The target is the transcriptional coactivator p15 (PC4) C-terminal domain-containing protein from Clostridia.

Target sequence: MVVKNGEITKTFGVISEGKWNKEVNLISWNGRKEQIDIRGWNDTHTECAKGVVLSLEEAKALRDILNGMEL

Starting minibinder sequence: MTEEELEDAIANAASMFRAVRIAAKVAKKEGKKPTVEAPAKALAKLQKENPDEVDDPESKELADNPGDPKVLKKYKKILKKAKKILKKILKE

Structure prediction before any mutation:
């Protein structure tokens, strides 16, 4: 799927639902190497909110932080 | 990349996850295991200092209501899902 020169190459899941559905995806922005992306999307994936692009190292760091939390 | 530069890159996005990083640093410094209240307080402080950095609806709700048990429960659920997804991506 392609939006604003971004191509979602894989969808991993949804972490929050609402006006924006906050998703974790692999996205290639402007034809660049795909990266892990967390951001809100409308239901049709035609608009997106601000998000975060995570390198593999950053994704590992976030995983470790969440693992250490009392949830 | 410096720690400040990394924090800036994350801050322009899911501010909820930036708050998780800040809370983890504070909890480690204090010798504690972080709870969801710590990121909520971090988000409220971030919103007060830089309102534009807390612009997604969930982060605004959390920042506006950092002590509300219903909001904290919702935040816990979001973080649990994020943890599960990241573990699956990283195959760990």
């Amino acid at each position: 799927m392609v939006v604003k020169n971004g191509e979602i190459t894989k969808t991993f899941g949804v972490i929050s639902e609402g006006k924006w559905n906050k998703e974790v995806n692999l996205i290639s922005w402007n034809g660049r190497k795909e990266q892990i992306d967390i951001r809100g999307w409308n239901d049709t994936h035609t608009e997106c909110a601000k998000g975060v692009v995570l390198s593999l190292e950053e994704a590992k760091a976030l995983r470790d932080i969440l693992n250490g939390m009392e949830l | 990349m410096t720690e400040e530069e990394l924090e800036d890159a994350i801050a322009n996005a899911a501010s909820m996850f930036r708050a998780v990083r800040i809370a983890a640093k504070v909890a480690k410094k204090e010798g504690k295991k972080p709870t969801v209240e710590a990121p909520a307080k971090a988000l409220a402080k971030l919103q007060k200092e830089n309102p534009d950095e807390v612009d997604d609806p969930e982060s605004k709700e959390l920042a506006d209501n950092p002590g509300d048990p219903k909001v904290l429960k919702k935040y816990k659920k979001i973080l649990k899902k994020a943890k599960k997804i990241l573990k699956k991506i990283l195959k760990e």

All structures and binding changes described here are computational predictions rather than measurements.

## Variant 1

A13V+L86Y alters the starting design, which serves as the first parent sequence. Binder Ala13 rests against target Val52, and Leu86, in binder helix 5, against target Leu62 and Arg63. The pair is a large predicted loss for binding. No reliable pose emerges; tyrosine may be too bulky, but neither replacement is tested alone.

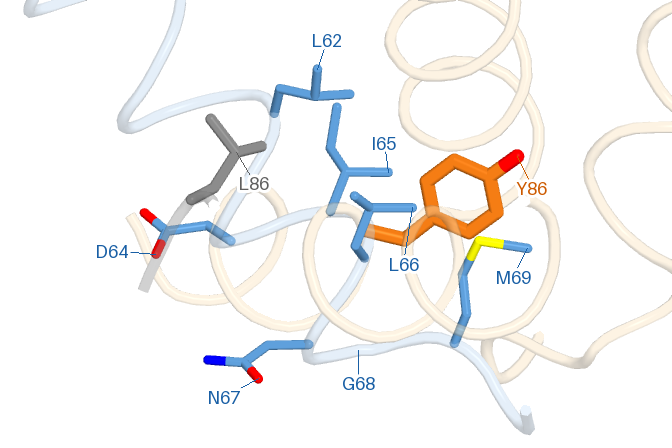
L86Y overlaid on the parent pose near target Leu62 and Leu66, with the old side chain gray, the new one orange and target residues blue. These views use one predicted model apiece and draw its polar contacts as dashes; the text follows the consensus of the predictions, so the two can differ.

## Variant 2

P34V+K81I replaces a loop proline that touches target Met69 and shares a backbone hydrogen bond with Glu70, and a helix 5 lysine lying against target Ile15. The binder is predicted to hold the target far more loosely than the parent sequence does. Its placement is uncertain, possibly because proline helps shape the loop for backbone pairing.

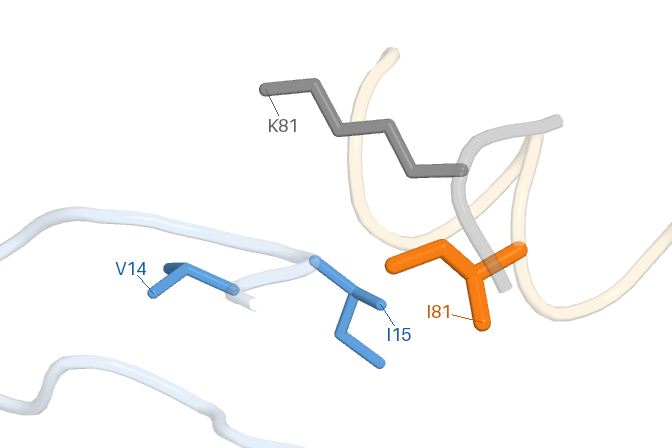
K81I overlaid on the parent pose beside target Val14 and Ile15.

## Variant 3

Before V20D+E58D+L90E, binder Val20 contacts target Ile65, binder Glu58 forms a salt bridge with target Lys22, and binder Leu90 meets target Ala59, Lys60 and Arg63. In predicted binding, the variant is impaired. Asp58 keeps the bridge and Glu90 forms one with target Arg63, but Asp20 only grazes target Ile65, Leu66 and Met69. The added charge pairing probably cannot repay the lost hydrophobic packing.

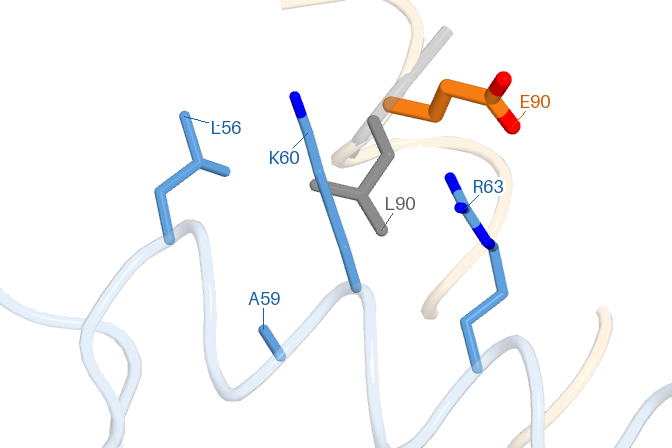
L90E among target Leu56, Ala59, Lys60 and Arg63.

## Variant 4

P57G+A82K changes a helix 4 proline that contacts target Trp20 and a helix 5 alanine that contacts target Ile15. The upshot is far worse modelled binding. No dependable pose is found, but lysine plausibly brings charge into a nonpolar patch, while glycine may loosen helix 4.

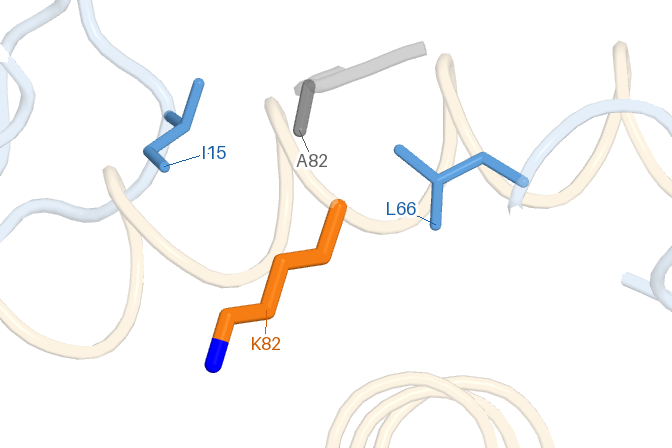
A82K overlaid on the parent pose near target Ile15 and Leu66.

## Variant 5

In P39V+Y75F+A82L, the original proline touches target Met69, the tyrosine has no stable contact, and the alanine touches target Ile15. The combination is a large predicted gain for binding and becomes the parent sequence. Binder Leu82 reaches target Leu66 as well as Ile15, whereas Val39 only brushes target Met69 and Phe75 remains unengaged. Better filling of the hydrophobic space at position 82 is a plausible explanation, although no variant isolates it.

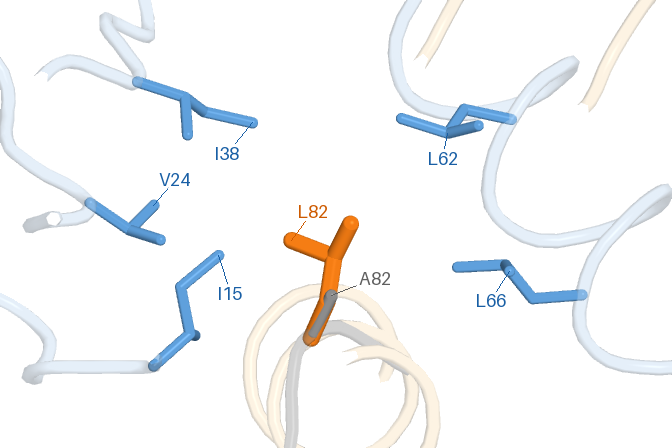
A82L amid target Ile15, Val24, Ile38, Leu62 and Leu66.

## Variant 6

K76I+L82D+K87R lies within helix 5. Binder Lys76 contacts target Leu71, Leu82 spans target Ile15 and Leu66, and Lys87 meets target Arg63 and hydrogen-bonds to Asn67. Afterwards, the binder's expected grip is far looser than that of the parent sequence. The complex cannot be modelled confidently; burying aspartate among hydrophobic side chains is a likely cost.

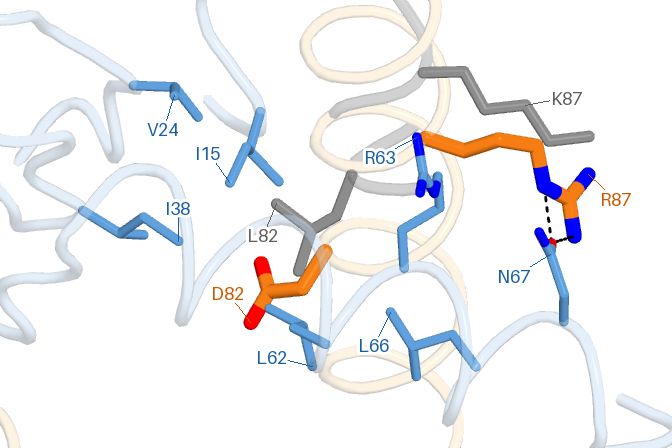
K87R+L82D with target Ile15, Arg63, Leu66 and Asn67.

## Variant 7

E7D+R18K makes conservative replacements in helices 1 and 2, where neither original residue steadily contacts the target. Computed binding is greatly improved, and this variant becomes the parent sequence. The new side chains also lack lasting contacts. Elsewhere, binder Ala14 gains packing and a backbone hydrogen bond with target Gly51, and binder Pro57 settles against target Trp20. The effect seems indirect, and the contacts do not reveal how it arises.

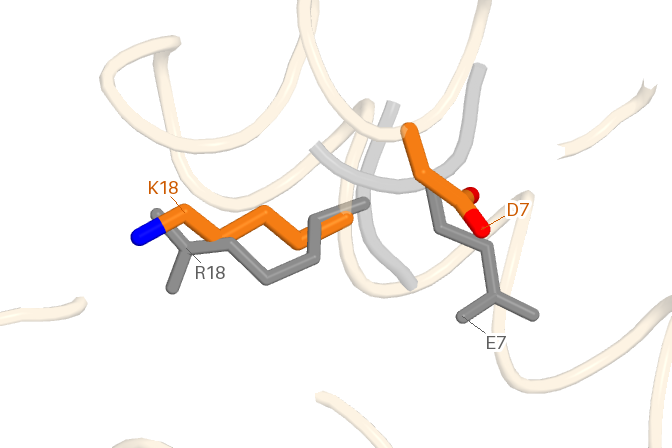
E7D+R18K, with no target residue near enough to draw.

## Variant 8

A13N+K81F+I89M replaces residues that contact target Val52, Ile15 and Phe12, respectively. The result is a variant predicted to bind far worse. Binder Phe81 retains target Ile15 and Met89 adds target Ile36, but Asn13 merely skims target Gly51, and binder Ala14 loses its backbone bond. Disturbing this loop may outweigh the added packing.

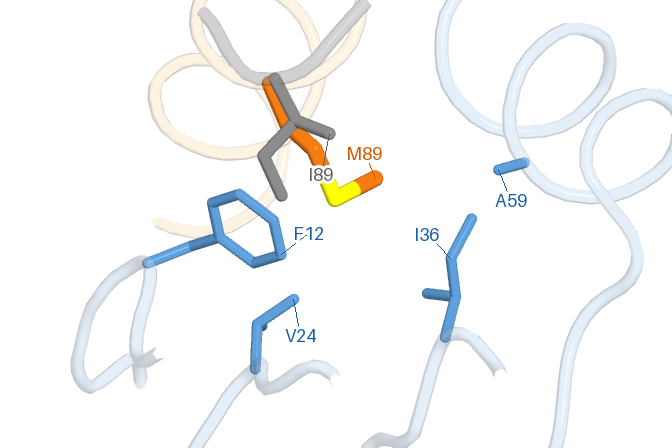
I89M near target Phe12, Val24, Ile36 and Ala59.

## Variant 9

A14Q+M16F+D56F changes the alanine bonded to target Gly51, a methionine lying against target Lys22, and an aspartate salt-bridged to that lysine. Together they are a large loss for modelled binding. Binder Gln14 has no persistent contact, and both phenylalanines touch the target only marginally, so little appears to compensate for the missing polar interactions.

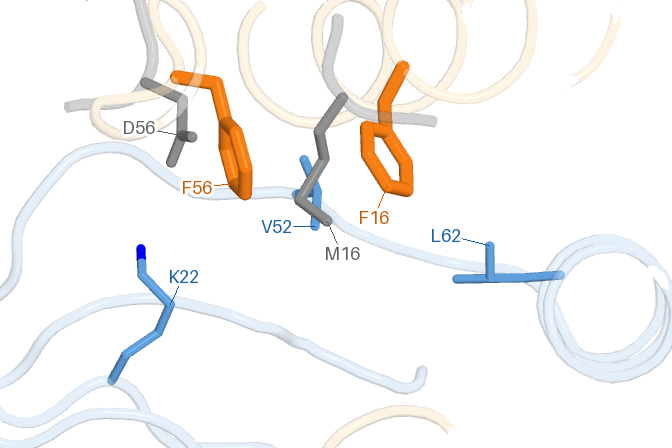
D56F+M16F near target Lys22, Val52 and Leu62, with the parent binder overlaid on the new pose.

## Variant 10

L79V+L86N replaces two helix 5 leucines, the first contacting target Leu66, Met69 and Leu71, the second target Leu62 and Arg63. The predicted hold is far weaker than that of the parent sequence. Binder Val79 no longer reaches target Leu66, and Asn86 gives up target Leu62 while hydrogen-bonding to the backbone of Ala59. That bond is probably a poor substitute for buried nonpolar surface.

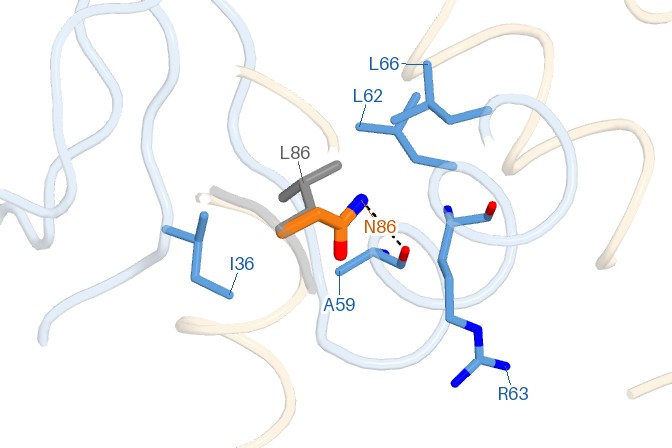
L86N beside target Ala59, Leu62 and Arg63.

## Variant 11

E58I+K80W removes a glutamate that bonds with target Ser16 and Lys22, and a lysine that lies against target Leu71 and hydrogen-bonds to its backbone. In computed binding, the variant is severely impaired. Binder Ile58 touches target Lys22 but cannot pair with its charge, and Trp80 hardly reaches target Leu71. Lost polar bonds at either site could be responsible.

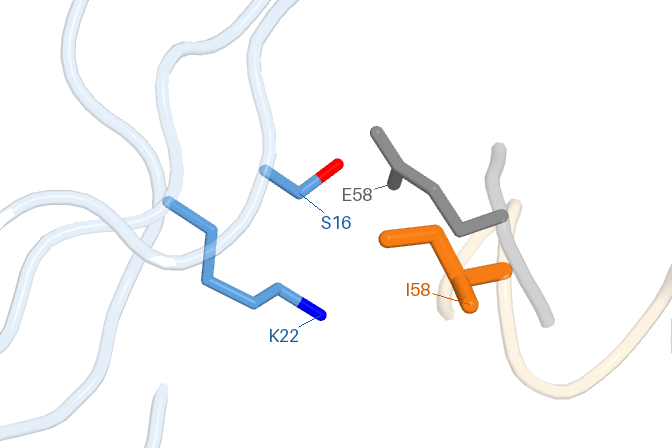
E58I next to target Ser16 and Lys22.

## Variant 12

V36I+L79F+L82F enlarges a loop valine that grazes target Met69 and Leu71, and two leucines that together cover target Ile15, Ile38, Leu66, Met69 and Leu71. The net effect is far worse predicted binding. Yet binder Ile36 packs more firmly, Phe79 keeps its partners, and Phe82 adds target Val24 and Leu62. The rings may wedge the proteins apart elsewhere, since binder Met16, Pro57 and Glu58 lose packing.

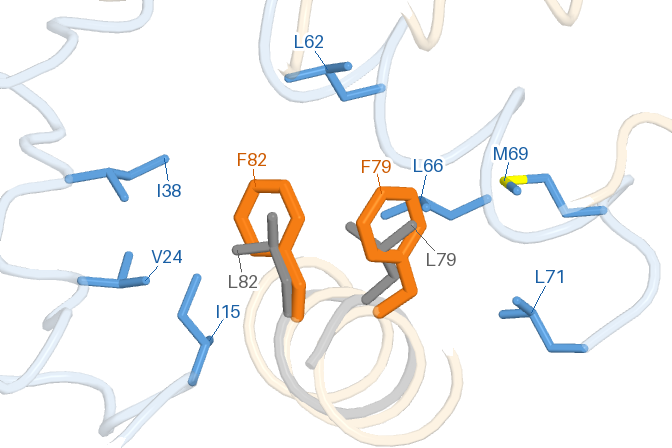
L82F+L79F against target Ile15, Val24, Leu62, Leu66 and Met69.

## Variant 13

Before E5R+L86I+I89L, the glutamate skims target Glu58, the leucine contacts target Leu62 and Arg63, and the isoleucine meets target Phe12. The combination is predicted to be roughly binding-neutral and is not carried forward. Binder Arg5 touches target Glu57, Ile86 keeps only target Arg63, and Leu89 adds target Ile36. Exchanging leucine and isoleucine preserves size and hydrophobicity, which may explain the tolerance.

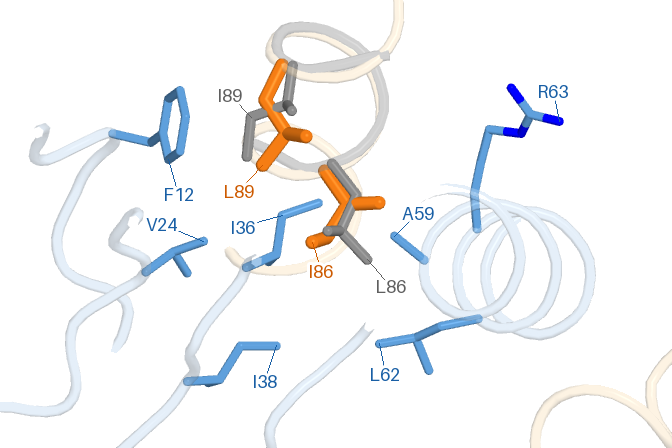
L86I+I89L with target Phe12, Ile36, Leu62 and Arg63.

## Variant 14

E5Q+A9S+R21H affects binder Ala9, which rests on target Glu58, and binder Glu5 and Arg21, which graze target Glu58 and Ile65, respectively. The binder is expected to hold on more loosely than the parent sequence does. Its Gln5 and His21 remain peripheral, while Ser9 hydrogen-bonds to target Glu58 and the Val53 backbone. These bonds may not offset the cost of shedding water, or the contacts lost by binder Leu6 and Lys87.

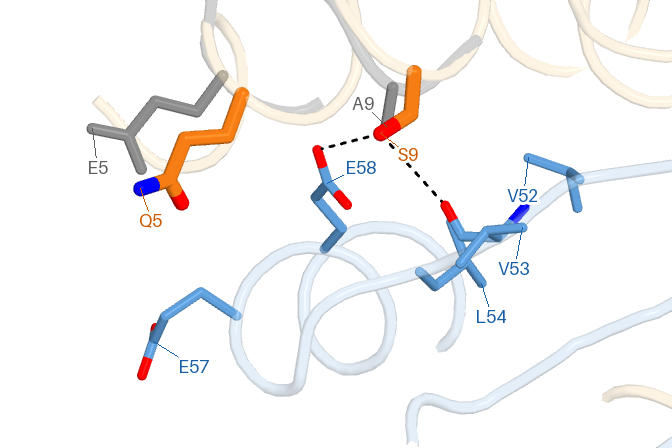
A9S+E5Q near target Val53, Glu57 and Glu58.

## Variant 15

I78F+L79A+K80R alters consecutive helix 5 residues. The isoleucine contacts target Ile15 and Ser16, the leucine target Leu66, Met69 and Leu71, and the lysine target Leu71. Modelled binding is strongly impaired. Binder Arg80 preserves the lysine's interactions, Phe78 trades target Ser16 for Lys22, and Ala79 retains only target Leu71. As with valine, shortening position 79 probably leaves hydrophobic space unfilled.

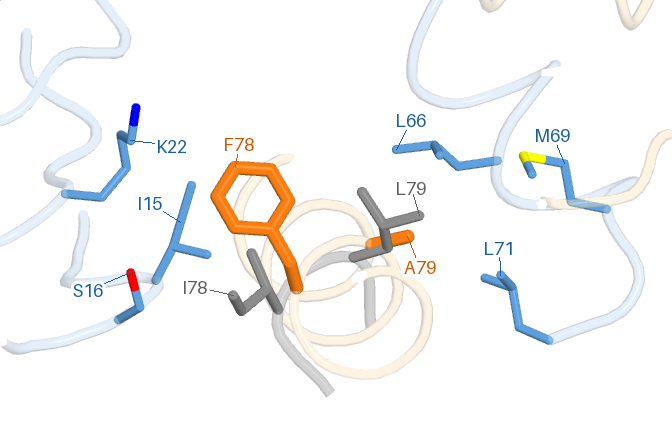
L79A+I78F with target Ile15, Lys22, Leu66, Met69 and Leu71.

## Variant 16

D56W+K83N+L86S replaces the aspartate paired with target Lys22, a lysine against target Leu66 and Asn67, and the leucine against target Leu62 and Arg63. Overall, the variant is predicted to bind far worse. The pose shifts, with Trp56 on target Ile15 and Lys22, Asn83 on target Leu66 and Leu71, and Ser86 on target Arg63 alone. Losing both a salt bridge and hydrophobic bulk may unseat the binder.

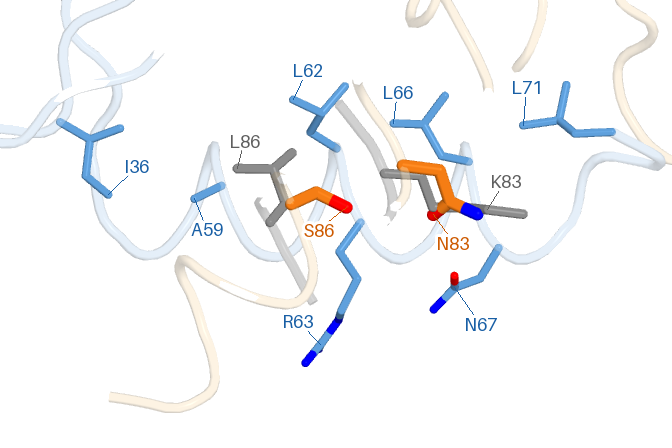
K83N+L86S near target Leu62, Arg63, Leu66, Asn67 and Leu71.

## Variant 17

Before E5G+N12Q+L90E, binder Glu5 brushes target Glu58, the Asn12 backbone hydrogen-bonds to target Lys50, and Leu90 covers target Leu56, Ala59, Lys60 and Arg63. These replacements are a large computed loss for binding. Binder Gly5 and Gln12 make little or no contact, while Glu90 forms a salt bridge with target Arg63 but leaves Leu56 and Ala59. As in variant 3, charge pairing seems a poor exchange for leucine's packing.

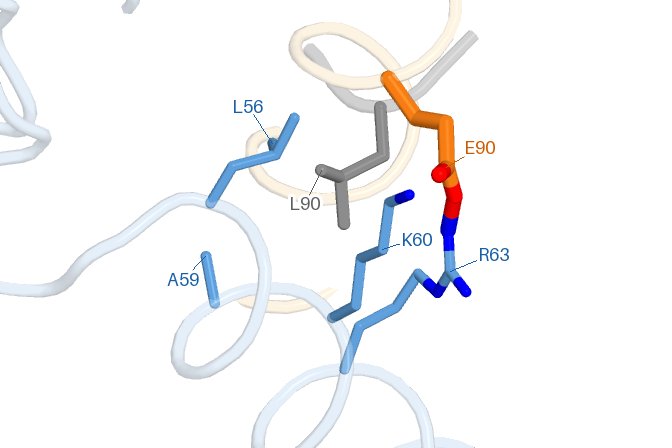
L90E beside target Leu56, Ala59, Lys60 and Arg63.

## Variant 18

K33F+L86V+I89T changes a loop lysine skimming target Gly68 and Glu70, the leucine on target Leu62 and Arg63, and the isoleucine on target Phe12. The modelled grip is far looser than that of the parent sequence. Phe33 meets target Ile65 and Gly68, Val86 keeps only target Arg63, and Thr89 stays on target Phe12. Smaller helix 5 side chains may contribute, as may the lost backbone bond between binder Pro34 and target Glu70.

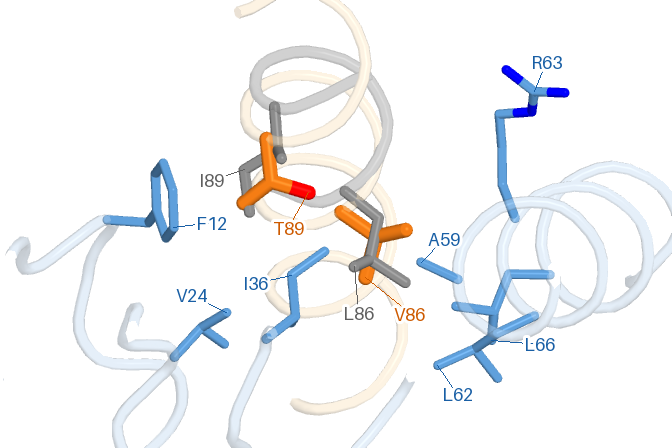
L86V+I89T among target Phe12, Ile36, Leu62 and Arg63.

## The resulting design

The best design is variant 7, which carries E7D+R18K+P39V+Y75F+A82L. Its interface is confidently modelled, and it is predicted to bind far better than the starting design.

Final sequence: MTEEELDDAIANAASMFKAVRIAAKVAKKEGKKPTVEAVAKALAKLQKENPDEVDDPESKELADNPGDPKVLKKFKKILKKLKKILKKILKE

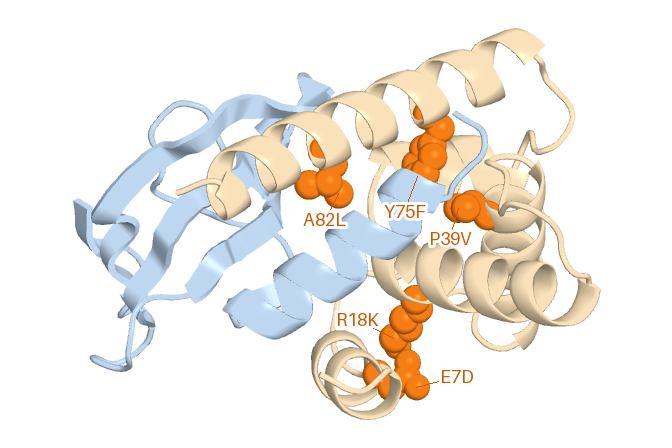
The final complex, with the target pale blue, the binder pale orange and side chains that differ from the start as orange spheres.

Because every variant combines replacements, preferences at single positions remain inferences. The predictions favor an aliphatic face on binder helix 5: Ile78 against target Ile15, Leu79 against Leu66, Met69 and Leu71, Leu82 against Ile15, Ile38 and Leu66, and Leu90 against Leu56 and Ala59. Leucine or isoleucine appears to suit binder positions 86 and 89, and binder Phe17 and Ile85, neither of them varied, extend this hydrophobic surface.

Around that core, the predictions favor acidic binder residues at positions 56 and 58 facing target Lys22, and loops that keep the backbones of binder Ala14 and Pro34 bonded to target Gly51 and Glu70. They disfavor variants with charge at position 82 or 90, shorter side chains at 79, aromatic rings at 79 and 82 together, or small, polar or aromatic residues at 86, even when new contacts form.